# Designing a minibinder for a polymerase beta nucleotidyltransferase domain

The target was a polymerase beta nucleotidyltransferase domain-containing protein from Chloroflexota.

Target sequence: MSHHISPEQLARYRETHRKRREARARALAARREQAWAEARKAARLLKEEFGAQRVVLFGSLVREGGRFFDERSDIDLAVWGMGWRDLLRAWSRLNASPFTFAFDVMLIEDARPSLRERIEHEGVNL

Starting minibinder: MFKRYFKLLLKFLERAREELKKKKSKNKALFKALKELYEELLKIAKEYQHTKDHKKFRKAIVSLLQRIVKVLDEIEKQ

All structures and outcomes here came from computational prediction and may not reflect real binding.

## The first helix and the target's tryptophans

L8S+E19K was likely detrimental to binding, relative to the starting design. In the binder's first helix, L8 had packed on the target's W91, and E19 had formed a salt bridge with the target's R85. The variant could not be placed reliably, perhaps because serine offered little greasy surface, lysine repelled the arginine, or both.

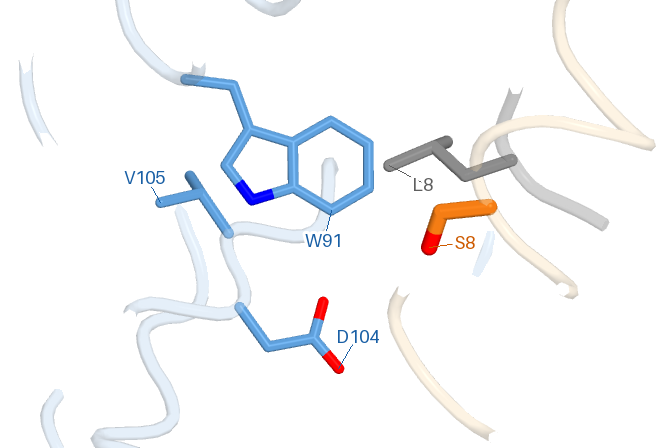
L8S near the target's W91, D104 and V105, with the old side chain gray, the new one orange and target residues blue. Only one of the repeated predictions is pictured each time, with dashes for its possible hydrogen bonds; the text counts only contacts that most of the models share.

Versus the starting design, R15A was probably an equally good binder. Alanine still touched the target's W84, as arginine had, suggesting that the long side chain was dispensable. Elsewhere, the binder's L8 reached the target's L87, while its R4 lost a salt bridge to the target's D76. The edit was not kept.

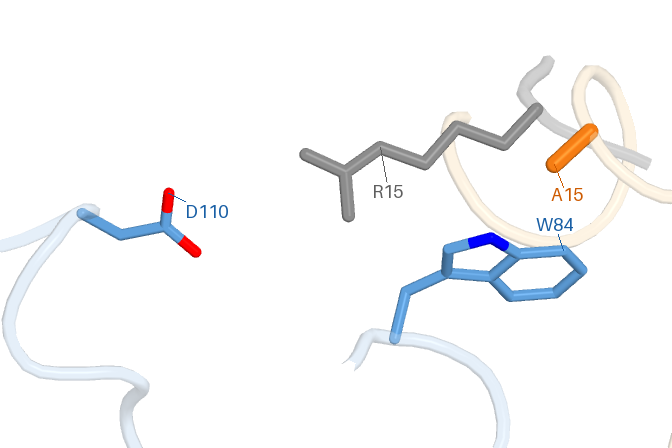
R15A with the target's W84 and D110.

R15N was predicted to enhance affinity and became the working design. Asparagine also rested on the target's W84, and the same R4 salt bridge disappeared. The binder's L72 gained packing on the target's L88, but the contacts did not clearly explain why asparagine outdid alanine.

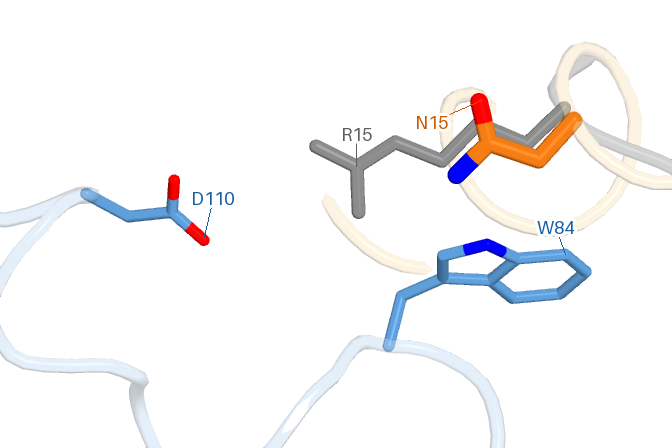
R15N with the target's W84 and D110.

## Position 4 and the target's strands

R4F+E76Q was likely very detrimental to binding, relative to the working design. The binder's R4 had lain on the target's D104 and M106, pairing with the aspartate, while its third-helix E76 had paired with the target's R85 and R89. No reliable pose emerged, possibly because charges had been removed at both ends of the interface.

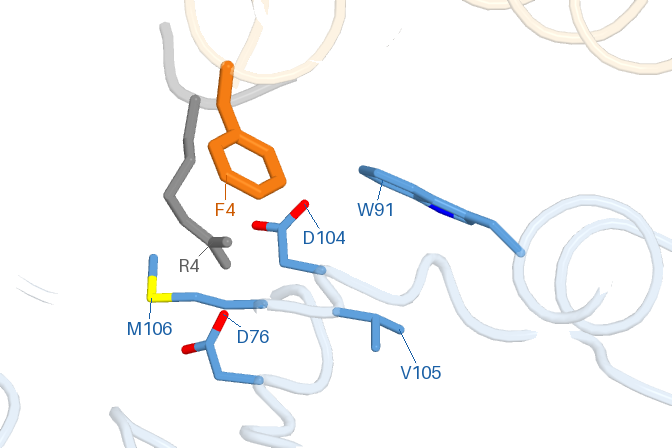
R4F with the target's D76, W91, D104, V105 and M106.

R4A+F12M was probably a much weaker binder than the working design. Alanine could not replace R4's salt bridge, and flexible methionine replaced a ring that had nestled among the target's W84, L87, L88 and W91. The placement was again uncertain. Both variants lacking R4 fared badly, though neither isolated it.

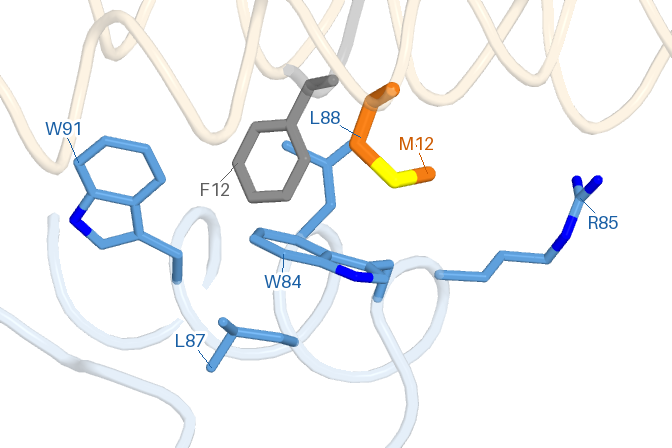
F12M with the target's W84, R85, L87, L88 and W91.

## The middle of the interface

L8Y+L65N was predicted to raise affinity, and both edits entered the working design. The binder's L8 had touched the target's W91. Tyrosine instead reached L87, M106, L107 and D110, hydrogen bonding to D110 and the L107 backbone.

In the binder's third helix, L65 had packed on the target's L88, W91 and S92, whereas asparagine hydrogen bonded to S92 and the L88 backbone. Polar groups with well-placed partners may have outweighed some lost packing and the loss of binder Y5's hydrogen bond to the target's F103 backbone. Neither edit could be credited alone.

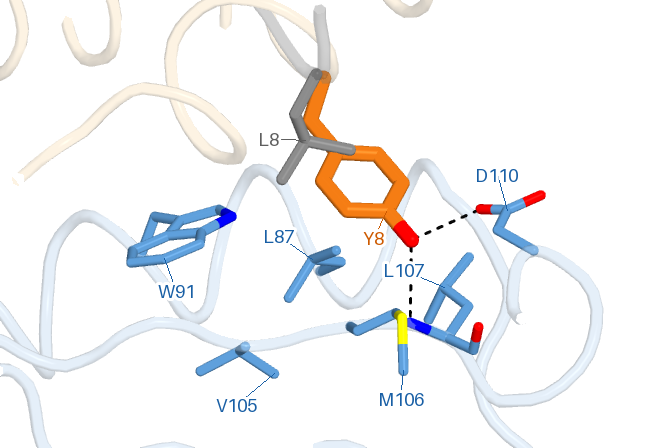
L8Y with the target's L87, W91, V105, M106, L107 and D110.

Y5F+N65W was likely to harm binding greatly. In the binder's first helix, F5 packed on the target's W91 just as tyrosine had. Tryptophan at 65 lay against the target's L88, R89 and W91 but gave up asparagine's hydrogen bonds, and the binder's V69 lost touch with R89. Bulk seemed a poor substitute for those bonds, although the missing Y5 hydroxyl may also have mattered.

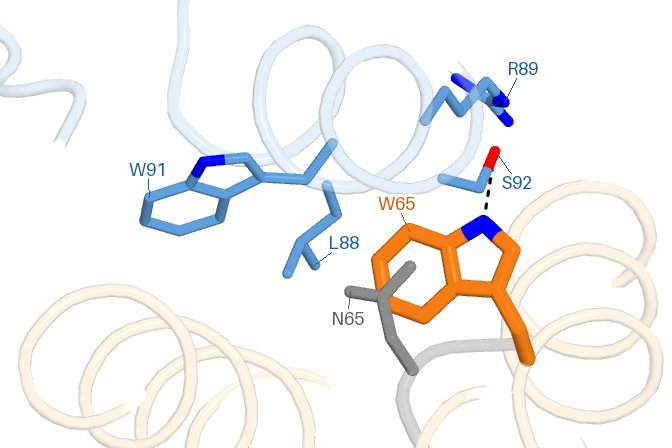
N65W with the target's L88, R89, W91 and S92.

## The charged edges

Versus the working design, E76A was probably the weaker binder. Alanine lost the salt bridges to the target's R85 and R89 and found no lasting contact, while the binder's L72 also slipped off both arginines. In this pose, the glutamate apparently helped hold the end of the third helix down.

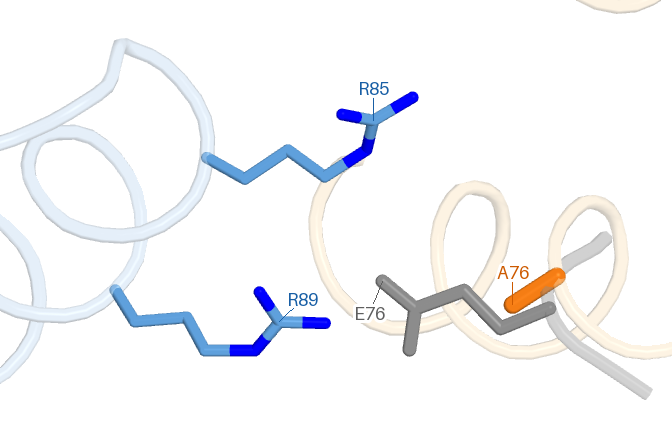
E76A with the target's R85 and R89.

E19W was predicted to lower affinity. Tryptophan found no stable partner in place of the glutamate's salt bridge to the target's R85, and the binder's E76 lost its own bridge to that arginine. This edge seemed to favor negative charge over aromatic surface.

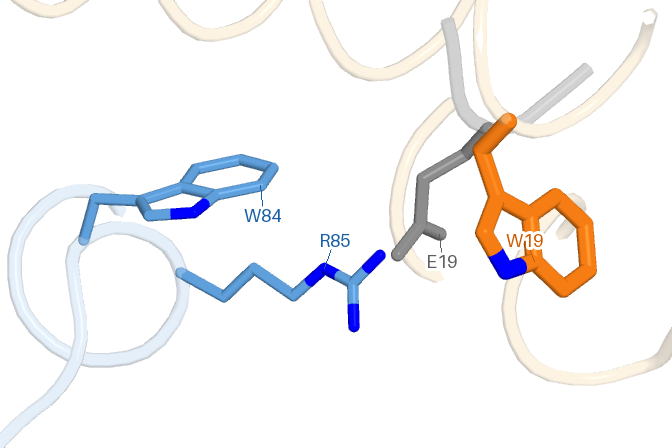
E19W with the target's W84 and R85.

R58N was likely detrimental to binding. From the binder's third helix, arginine had packed on A102 in a target loop. Asparagine made no consistent contact, presumably because it was too short.

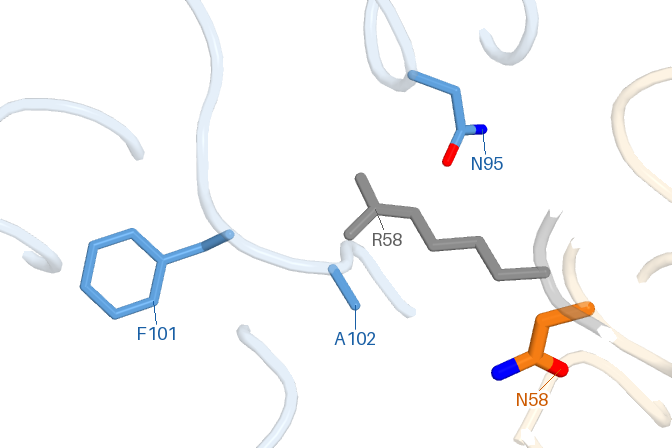
R58N with the target's N95, F101 and A102.

D73N+E76K was probably a far weaker binder than the working design. The binder's D73 had paired with the target's R89, and E76 with R85 and R89. Neither replacement held a contact, and the binder's L72 again left both arginines. Turning an acidic patch positive beside them plausibly added repulsion to the lost salt bridges.

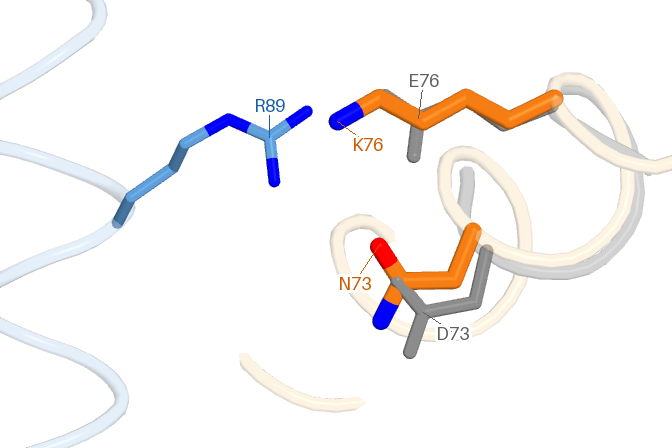
E76K and D73N near the target's R89, with the old binder laid onto the new pose.

## The N-terminus and the helix faces

M1I+R58K was predicted to reduce affinity. The backbone of the binder's M1 had hydrogen bonded to the target's D74, whereas isoleucine packed on D74 and D104. Lysine at 58 exchanged packing on the target's A102 for a salt bridge with D74, and the binder's N65 lost its bond to the target's S92. The new charge pair apparently did not cover these losses.

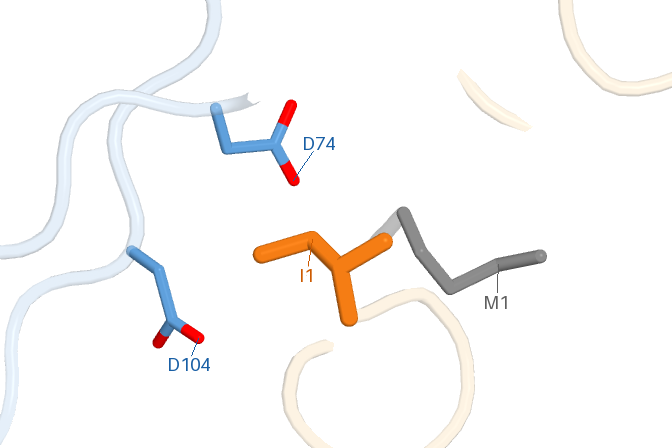
M1I with the target's D74 and D104.

F12Q+V69I was likely highly beneficial for binding, and both edits joined the working design. The binder's F12 had packed on the target's W84, L87 and L88, but glutamine only grazed W84. On the third helix, V69 had touched the target's L88 and R89, while the larger isoleucine contacted W84 and L88.

Farther away, the binder's F2 gained a backbone hydrogen bond to the target's D74 and packing on F103, and its R4 reached the target's F58. R4's salt bridge to D104 and Y8's hydrogen bonds disappeared. Removing one ring while enlarging a nearby aliphatic side chain may have let the binder settle better overall, but the two effects were not separated.

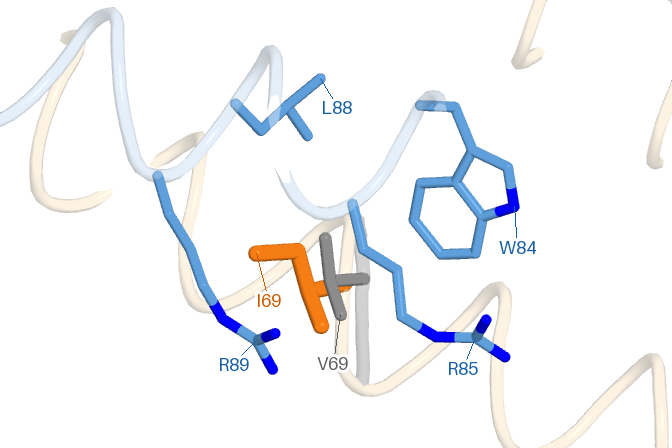
V69I with the target's W84, R85, L88 and R89, with the old binder laid onto the new pose.

Versus this working design, M1K+I69F was probably the weaker binder. M1 had packed on the target's R72, D74 and A102, while lysine paired with D74 and touched D104. Phenylalanine at 69 kept the target's L88 but traded W84 for R89. The pose shifted, and the binder's F2 lost its hold on the target's D74, A102 and F103, which may have outweighed the new salt bridges.

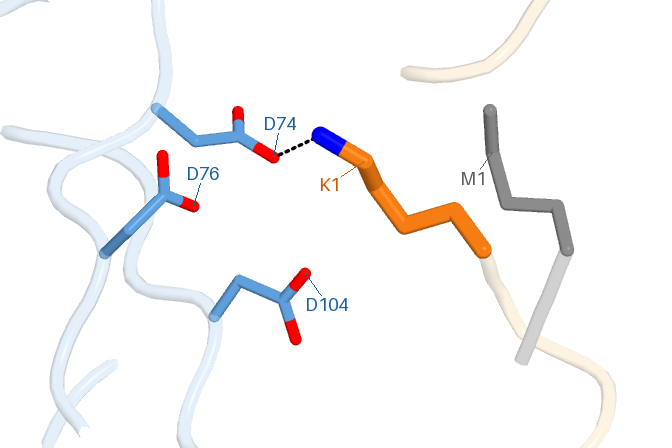
M1K with the target's D74, D76 and D104, with the old binder laid onto the new pose.

Y5M+H54Y was predicted to lower affinity. The binder's Y5 now lay on the target's L87, L88 and W91, and methionine swapped L88 for V105 while keeping a backbone bond to D104. Third-helix H54 had only brushed the target's R72, whereas tyrosine packed on F101 and A102 and bonded to the T100 backbone. Despite those gains, the binder moved and its F2 left the target's D74, W91 and A102, a possible source of the decline.

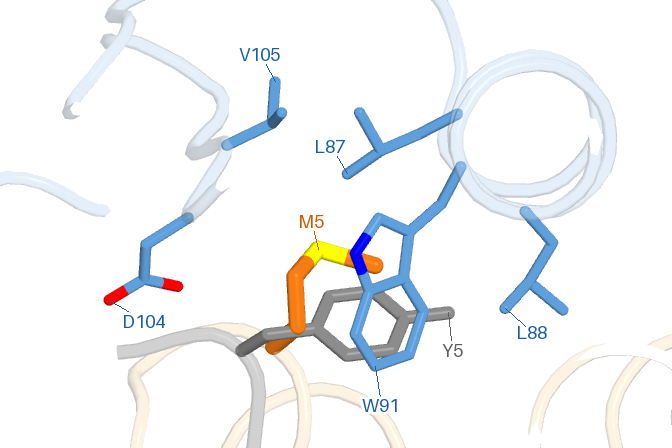
Y5M with the target's L87, L88, W91, D104 and V105.

## The end of the third helix

L72P+E76R was likely neutral for binding and was not kept. The binder's L72 had packed on the target's W84 and its E76 had paired with R85, but neither replacement maintained a contact. This was surprising, since proline disrupts helices and the charge was reversed. The pose shifted and F2 again lost contacts, but new salt bridges from the binder's R4 and K7 to the target's D104 and D110, respectively, may have compensated.

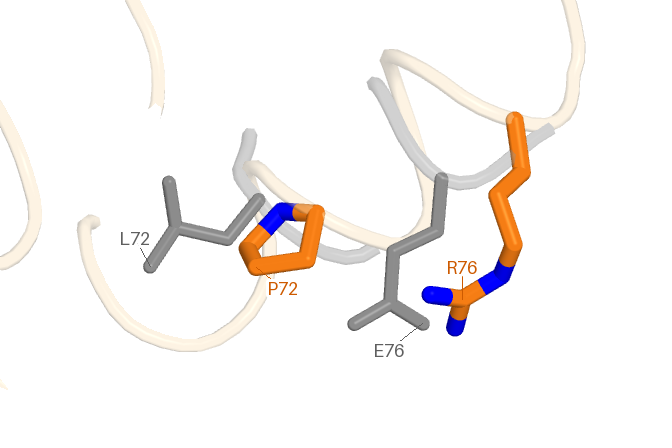
E76R and L72P, with the old binder laid onto the new pose and no target residue close enough to draw.

## The whole interface

The best design carried L8Y+F12Q+R15N+L65N+V69I. It was predicted to bind far better than the start, with a confidently modelled interface.

Final sequence: MFKRYFKYLLKQLENAREELKKKKSKNKALFKALKELYEELLKIAKEYQHTKDHKKFRKAIVSLNQRIIKVLDEIEKQ

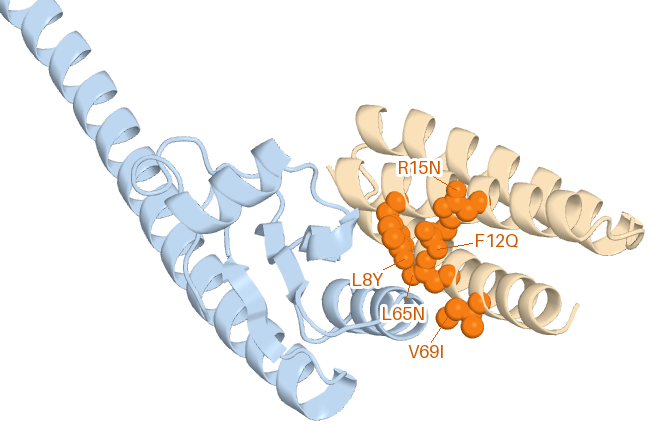
The final complex, with the target pale blue, the binder pale orange and side chains that differ from the start as orange spheres.

The predictions favored covering the target's hydrophobic W84, L87, L88 and W91 with aromatic binder residues at 5 and 8 and aliphatic ones at 9, 61, 68, 69 and 72. Smaller polar amides suited 12, 15 and 65, with N65 bonding to the target's S92 and L88 backbone. Only the gain at 15 was isolated.

At the N-terminus, they favored M1 and F2 against the target's loops and strand, backbone bonds to its D74 and D104, and R4 beside its D76. The binder's 58 seemed to need arginine's reach to the target's A102. At the other end, acidic binder residues at 19, 73 and 76 suited the target's R85 and R89, although 76 became dispensable in one shifted pose.

The predictions argued against removing R4, adding large rings at 19, 65 or 69, and stripping acids from the edge facing those arginines, though much of that evidence came from paired edits. They also cautioned against chasing new contacts at the expense of F2's grip.